# Tuning an antibody against a Pseudomonas LuxR-type domain

An aspartate sits in a short loop between helices of our target, an HTH LuxR-type domain-containing protein from Pseudomonas. Around it, the helices present a mixture of charged, polar and nonpolar side chains. The binder is an antibody Fv. All structures here are models, and every statement about binding is a prediction drawn from them, not a measurement.

Target: MYRSTTASIQPLPAQVSFQPQECKQPHAIKLTAREKEVLQWSAIGKSSWEIAQIVDCTEAGVNYHFCNIRRKFGVRSRWIAMVMALEQGLIQTP

Starting design: VH: QVQLQQSGPGLVKPSQTLSLTCTVAGGSISERFVKWSWIRQPAGKGLEWIGRILPGVSTNYNPSLKSRVTISVDTSKNQFSLRLSSVTAEDTAVYYCARTISNREKNLPRMDVWGKGTTVTVSS VL: AIRMTQSPSSLSASVGDRVTITCQASQDVLGDLNWYQQKPGKAPKLLIYVASKLHTGVPSRFSGSGFGTDFTFTISSLQPEDIATYYCQQSLGYPLTFGQGTKLEIK

Structure prediction before any mutation:
């Protein structure tokens, strides 16, 4: 093969009629009911241990939910995830 | 030594509201971090969690029932209650109340005390 | 909702047999799984919590193990009073959900 290194070809797609692709809305972050609950309590200032006392799962379970929350928002910090959730209306201000 | 004493009518007409009460004996309904739950079981079938209340803190409901369910507490009577509106024959079941506890150190939640159940029939 | 699937749905065994019931979750529930016993006409009774911890007063012939999605409940030597339906229940996600039950009978 061949790799064409020519800056020359591009096609192109010019020939391919690029129908405008419909602009997709950003994927809305969907939090589970338990994820919303643990994040809401965290926004109030509760630790994972305190949250576990309030909800019906273990502290490990609470930490698991925060891990999923961080993954869904693509962040490493609960604080950033909480701010993003507040900005998106997924949880209520304390 | 906590015991749960259930009361409420066993027959409810369609479209009406089912109302059940569970009285806590041998303990306080306001004990910190203790949750009070309702579970139901249609004849010959499995268990379905309806919801639970942590008094003064939070209430959670099964999404399948959320629009029709209210769980409330009356601390002066040491009771919690279930209201299920707009009932149909599909709501015929044995209804249980239960206590959910956890250990302070490890928070190991479980439903350790159950009421004896109330058979509710929805029929004309 | 997290679906909990028990196997088998029913079984018969002789007194003294080792009985094993499994429970599989449709997604990871960590160790947040409880086991209940329900005798005919009675309310459920807690046997095991957080996968493997024996509730107070429960005979030592009952045990549980597992983590994640696959859990096992064992009766090491079946007794006549163990006739019941057994349920697993997860508490990691809402709604809290139970397995469909395993009916255990004595031959």
């Amino acid at each position: 093969m061949y790799r064409s290194t020519t800056a020359s070809i591009q096609p192109l797609p010019a020939q391919v009629s690029f129908q405008p692709q419909e602009c997709k809305q950003p994927h809305a972050i969907k939090l589970t009911a338990r994820e919303k609950e643990v994040l809401q309590w965290s926004a109030i200032g509760k630790s994972s241990w305190e949250i576990a006392q309030i909800v019906d799962c273990t502290e490990a379970g609470v930490n698991y939910h925060f891990c999923n929350i961080r993954r869904k928002f693509g962040v490493r910090s609960r604080w950033i995830a909480m701010v993003m959730a507040l900005e998106q209306g997924l949880i209520q201000t304390p | 030594q906590v015991q749960l004493q259930q009361s409420g009518p066993g027959l409810v007409k369609p479209s009406q509201t089912l109302s059940l009460t569970c009285t806590v004996a041998g303990g306080s309904i306001s004990e910190r971090f203790v949750k009070w739950s309702w579970i139901r079981q249609p004849a010959g079938k499995g268990l379905e969690w309806i919801g639970r209340i942590l008094p003064g803190v939070s209430t959670n409901y099964n999404p399948s029932l959320k629009s029709r369910v209210t769980i409330s507490v009356d601390t002066s009577k040491n009771q919690f209650s279930l209201r299920l509106s707009s009932v149909t024959a599909e709501d015929t079941a044995v209804y249980y109340c239960a206590r959910t506890i956890s250990n302070r150190e490890k928070n190991l939640p479980r439903m350790d005390v159950w009421g004896k159940g109330t058979t509710v029939t929805v029929s004309s | 909702a997290i679906r909990m699937t028990q196997s088998p749905s029913s079984l018969s065994a002789s007194v003294g047999d080792r009985v094993t019931i499994t429970c599989q979750a449709s997604q990871d529930v960590l160790g947040d799984l409880n086991w209940y016993q329900q005798k005919p006409g009675k309310a459920p009774k807690l046997l095991i919590y957080v996968a493997s911890k024996l509730h107070t007063g429960v005979p030592s012939r009952f045990s549980g193990s597992g983590f994640g999605t696959d859990f096992t409940f064992t009766i090491s030597s079946l007794q006549p009073e163990d006739i019941a339906t057994y349920y697993c229940q997860q508490s990691l996600g809402y709604p809290l959900t139970f397995g469909q039950g395993t009916k255990l009978e004595i031959k």

Numbering is sequential along each chain. Binder residues are marked heavy or light, and all others belong to the target.

At the start, heavy Lys35 and heavy Arg52 form salt bridges with that aspartate, Asp56, and heavy Arg52 also pairs with Glu37. The light chain covers Arg34, Thr58 and the helix bearing Tyr64. Each variant is built on and compared with the working design, the best so far.

## 1. Light L30W

This swap is computed to be strongly unfavorable. Light Leu30, in CDR-L1, packs against Ala60 and Tyr64. With tryptophan, the model finds no reliable placement for the antibody, so there are no new contacts to read. The indole may be too bulky for this helix surface.

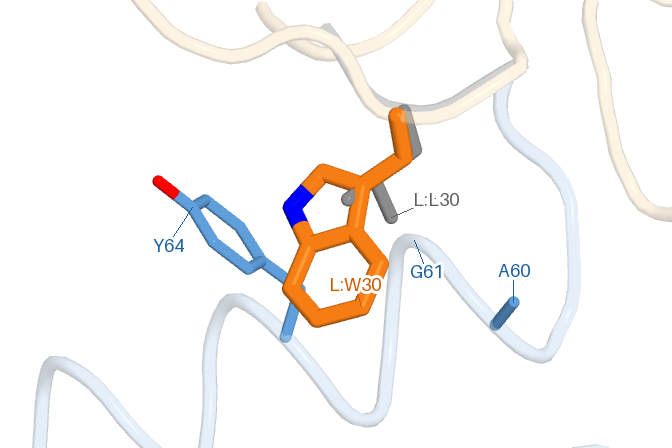
Light L30W is laid onto the earlier pose beside Ala60, Gly61 and Tyr64, with the old side chain gray, the new one orange and the target blue. Throughout, dashed lines are the polar contacts of just the one model drawn; the text goes by what most predictions agree on, which may be fewer bonds.

## 2. Light D32T

Computed binding goes down sharply. Light Asp32, in CDR-L1, rests on Thr58 and hydrogen-bonds to both its side chain and its backbone. The threonine variant has no dependable pose. A neutral hydroxyl is probably a poor substitute for a carboxylate that accepts several hydrogen bonds.

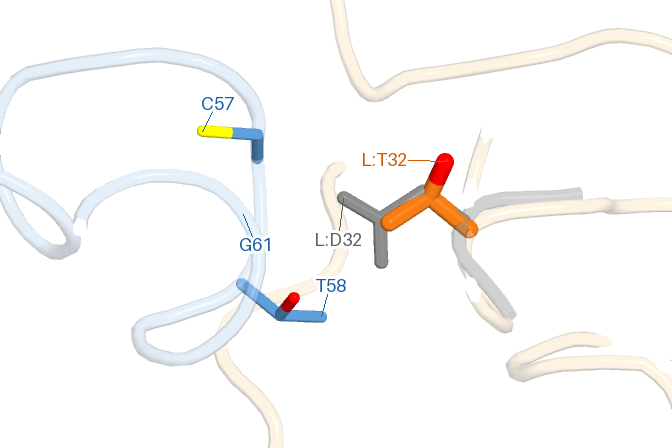
Light D32T is laid onto the earlier pose near Cys57, Thr58 and Gly61.

## 3. Light L96D

The variant is a far poorer predicted binder. Light Leu96, in CDR-L3, only grazes Arg34, yet aspartate here leaves the docking uncertain. A plausible cause is that it brings negative charge close to Asp56.

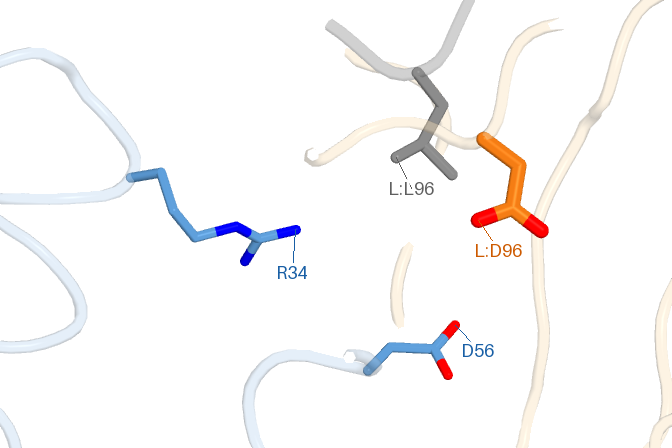
Light L96D is shown with Arg34 and Asp56.

## 4. Light D32E

Glutamate comes out ahead in the prediction. It keeps the aspartate's hydrogen bonds to Thr58, adds one to the Gly61 backbone and packs on Cys57. The extra methylene seems to carry the same charge farther toward the start of the helix, where backbone NH groups welcome an acceptor. Although heavy Lys35 loses its salt bridge to Asp56, the swap enters the working design.

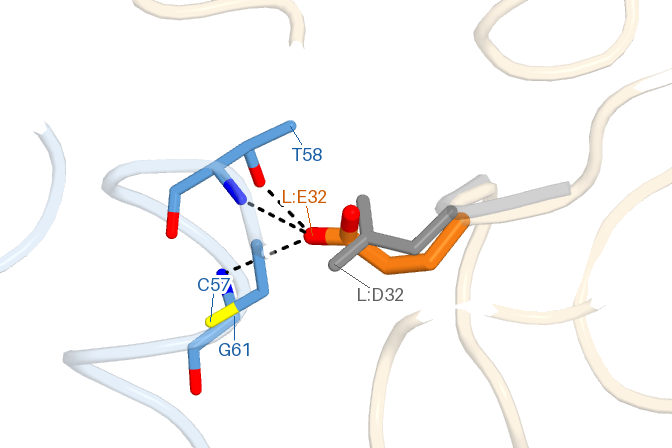
Light D32E is shown with Cys57, Thr58 and Gly61.

## 5. Heavy V57F and light Y94G

The pair is heavily disfavored by the calculation. In CDR-H2, heavy Val57 packs on Trp41, and phenylalanine extends that contact to Lys46 and Ile54. In CDR-L3, light Tyr94 lies against Ala33, Arg34 and Glu37 and hydrogen-bonds to the last, whereas glycine holds no lasting contact. The antibody shifts, and heavy Arg52 loses its salt bridge to Glu37. We cannot divide the blame between the swaps.

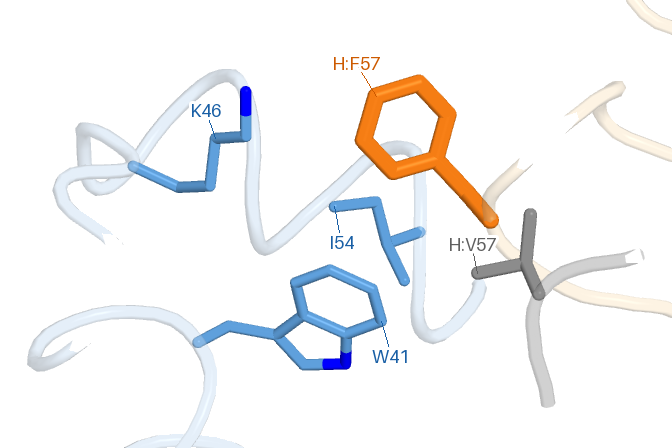
Heavy V57F is shown with Trp41, Lys46 and Ile54.

## 6. Light Y94H

Computed binding is essentially unchanged. Histidine keeps the tyrosine's packing on Ala33 and Arg34 but gives up Glu37. Meanwhile, heavy Asn60 hydrogen-bonds to Glu37 and heavy Lys35 regains its bridge to Asp56, which may compensate. The tyrosine's hydrogen bond thus looks replaceable, but the working design stays as it is.

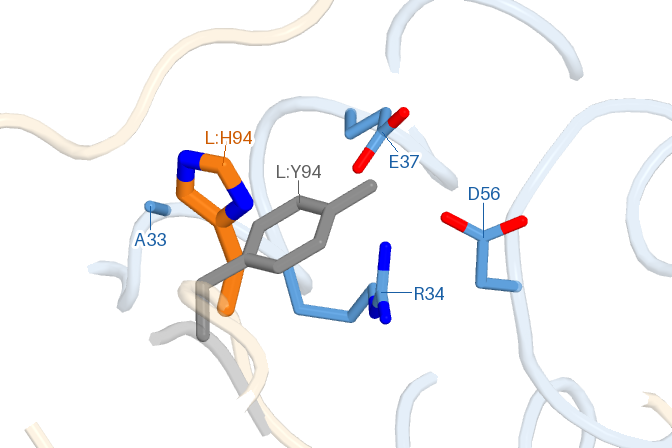
Light Y94H is shown with Ala33, Arg34, Glu37 and Asp56.

## 7. Light Y94L and L96K

Together, these swaps give a better predicted binder. Light Leu94 retains only the packing on Arg34. Light Leu96 has been resting against Asp56, and lysine turns that contact into a salt bridge, while heavy Lys35 also bridges to Asp56. Charge pairing would fit the opposite result with aspartate in variant 3, but neither swap is tested alone. Both are carried forward.

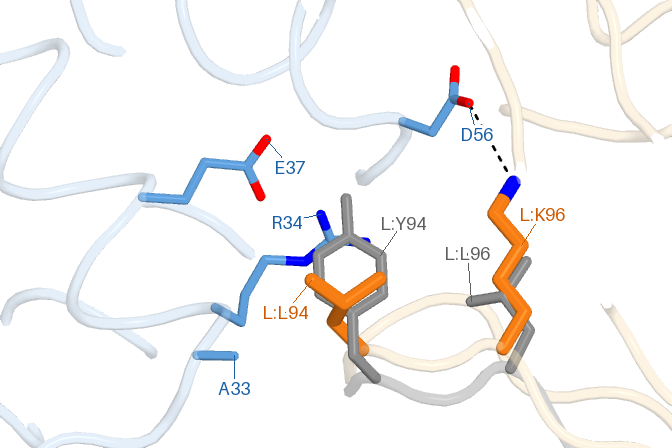
Light Y94L and L96K are shown with Ala33, Arg34, Glu37 and Asp56.

## 8. Light S91P

Proline falls far behind in the prediction. Like light Ser91, it merely brushes Arg34, Asp56 and Cys57, so the contacts do not explain the loss. Its ring may constrain the CDR-L3 backbone in an unhelpful way.

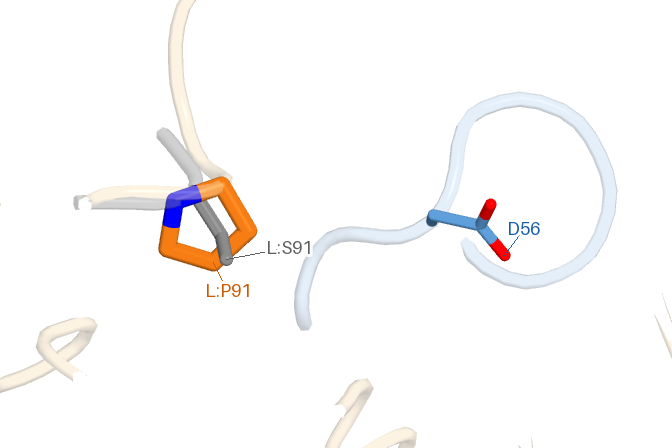
Light S91P is shown with Asp56.

## 9. Light G93D

The calculation is indifferent to this swap. Light Gly93, in CDR-L3, has only glancing contact with Arg34, and aspartate adds a similar touch on His65. No salt bridge forms despite the nearby arginine. Glycine stays.

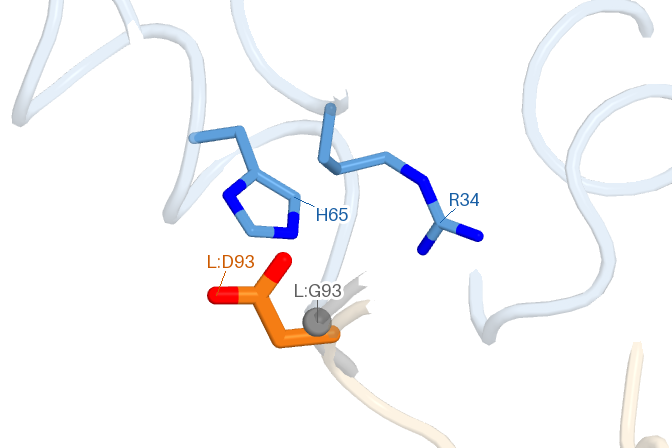
Light G93D is shown with Arg34 and His65.

## 10. Heavy L54V

Computed binding goes down. Heavy Leu54, in CDR-H2, packs on Ile54, while the shorter valine scarcely reaches it or Gln53. Heavy Val57 also loses its packing on Trp41. This nonpolar patch appears to need leucine's reach.

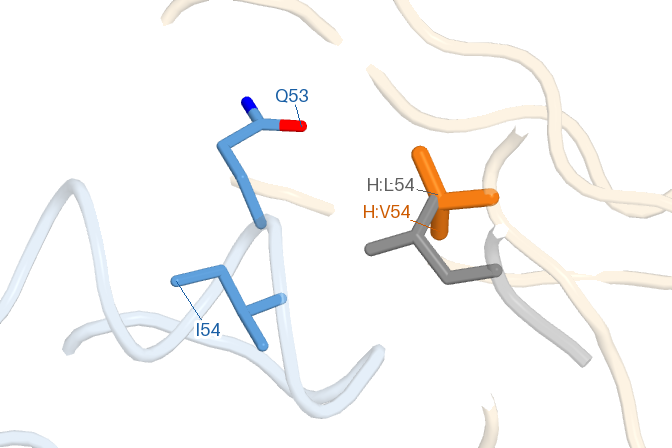
Heavy L54V is shown with Gln53 and Ile54.

## 11. Heavy N107Q

The prediction is about level. Heavy Asn107, in CDR-H3, packs on Ala52, Gln53 and Thr58. Glutamine keeps the first two and trades Thr58 for Trp49, apparently an even exchange. The working design retains asparagine.

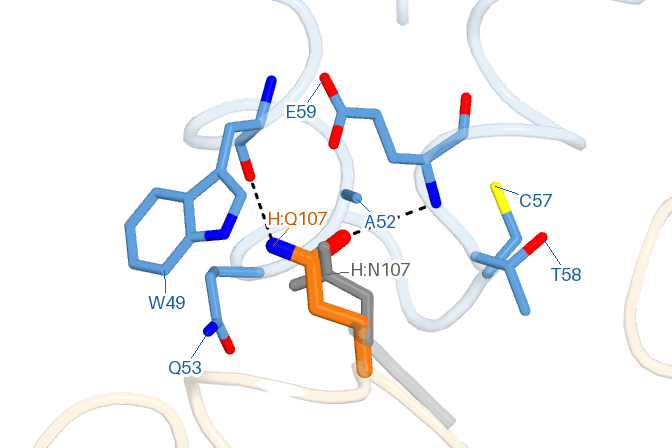
Heavy N107Q is shown with Trp49, Ala52, Gln53, Cys57, Thr58 and Glu59.

## 12. Light L94T

Threonine is disfavored by the calculation. It keeps the leucine's packing on Arg34 and adds Ala33. However, light Lys96 now lies close to the like-charged Arg34, though it gains a hydrogen bond to the Asp56 backbone. Tyrosine, histidine and leucine are all larger than threonine, so this position may need some bulk.

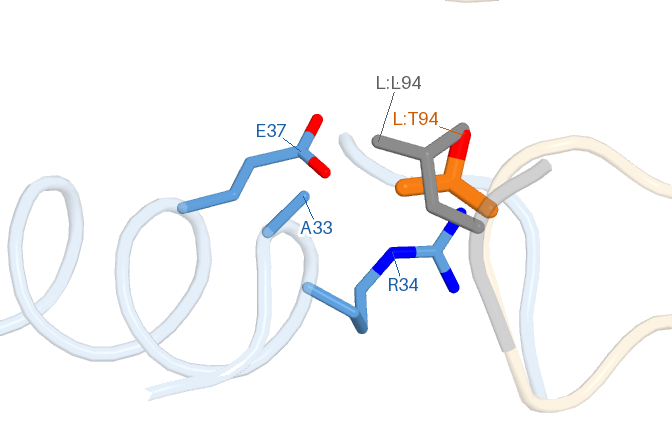
Light L94T is shown with Ala33, Arg34 and Glu37.

## 13. Light E32H

Predicted binding drops steeply. Light Glu32 packs on Cys57 and Thr58 and hydrogen-bonds to the latter, but histidine yields no trustworthy pose. With aspartate and glutamate both accommodated, and threonine and histidine not, the carboxylate is likely what matters.

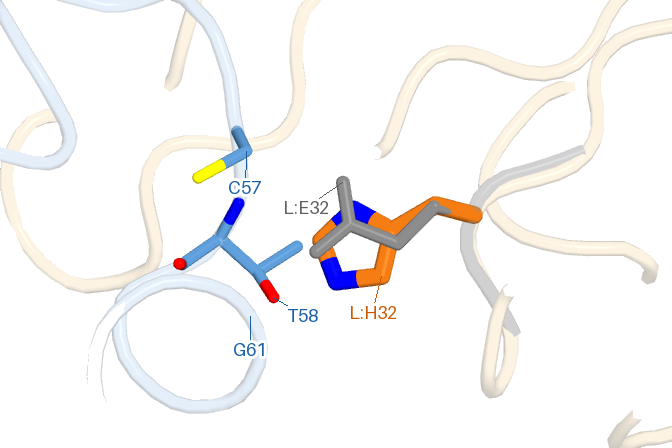
Light E32H is laid onto the earlier pose near Cys57, Thr58 and Gly61.

## 14. Light S91F

This swap is computed to be favorable. Where serine hardly meets the target, phenylalanine packs on Cys57 and Thr58, and its backbone hydrogen-bonds to Arg34. Light Glu32 gives up Cys57 but recovers its bond to the Gly61 backbone. The ring probably fills spare room without proline's backbone constraint. It joins the working design.

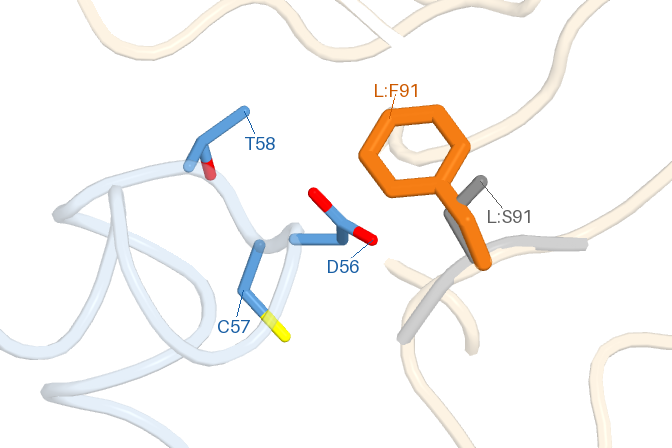
Light S91F is shown with Asp56, Cys57 and Thr58.

## 15. Heavy S58E

Computed binding holds roughly steady. Heavy Ser58, in CDR-H2, skims Trp41 and Ile54. Glutamate packs on Trp41 and hydrogen-bonds to it, but also presses against the like-charged Glu37, which loses its bond to heavy Asn60. These effects may cancel, and serine is kept.

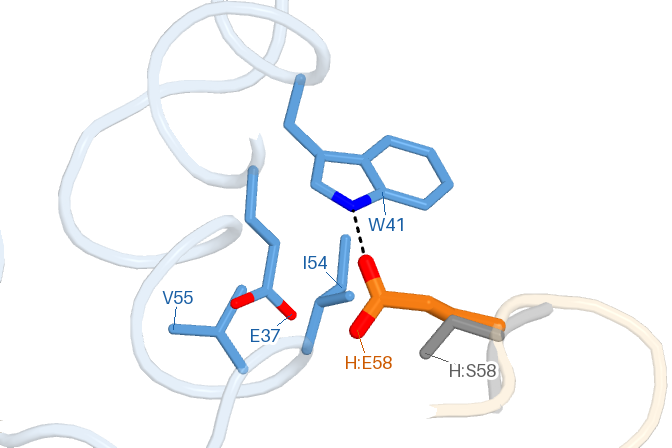
Heavy S58E is shown with Glu37, Trp41, Ile54 and Val55.

## The resulting design

The best design is variant 14, carrying light D32E, S91F, Y94L and L96K. It is a far better predicted binder than the start, and its interface is modeled with confidence.

Final design: VH: QVQLQQSGPGLVKPSQTLSLTCTVAGGSISERFVKWSWIRQPAGKGLEWIGRILPGVSTNYNPSLKSRVTISVDTSKNQFSLRLSSVTAEDTAVYYCARTISNREKNLPRMDVWGKGTTVTVSS VL: AIRMTQSPSSLSASVGDRVTITCQASQDVLGELNWYQQKPGKAPKLLIYVASKLHTGVPSRFSGSGFGTDFTFTISSLQPEDIATYYCQQFLGLPKTFGQGTKLEIK

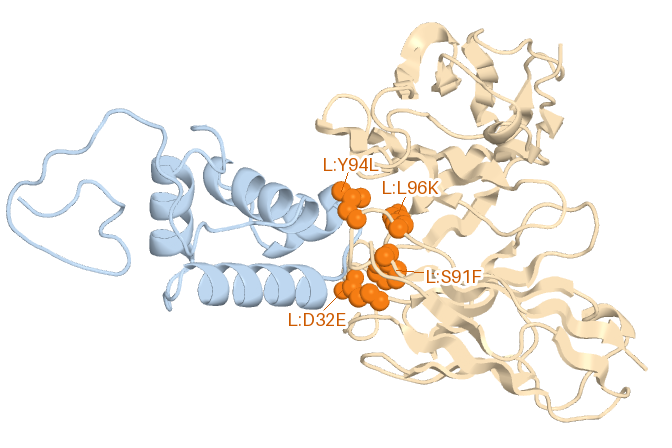
The whole final complex shows the target in pale blue, the binder in pale orange and the side chains changed from the start as orange spheres.

## What this target wants

The predictions favor positive charge around Asp56, supplied by heavy Lys35, heavy Arg52 and light Lys96, with heavy Arg52 also serving Glu37. Beside Thr58 and Gly61, they favor a carboxylate at light 32, preferably glutamate.

Packing surrounds these polar contacts. The models prefer phenylalanine at light 91 against Cys57 and Thr58, leucine at heavy 54 against Ile54, and a side chain larger than threonine at light 94 against Arg34. Light Leu30 and light Leu92 cover Tyr64, while CDR-H3 contacts Trp49, Gln53 and the Asp56 loop.

The calculation disfavors an acid at light 96, loss of the acid at light 32, proline at light 91, tryptophan at light 30, and heavy Phe57 combined with light Gly94. Adding an acid at light 93 or heavy 58, or lengthening heavy Asn107, brings no predicted gain.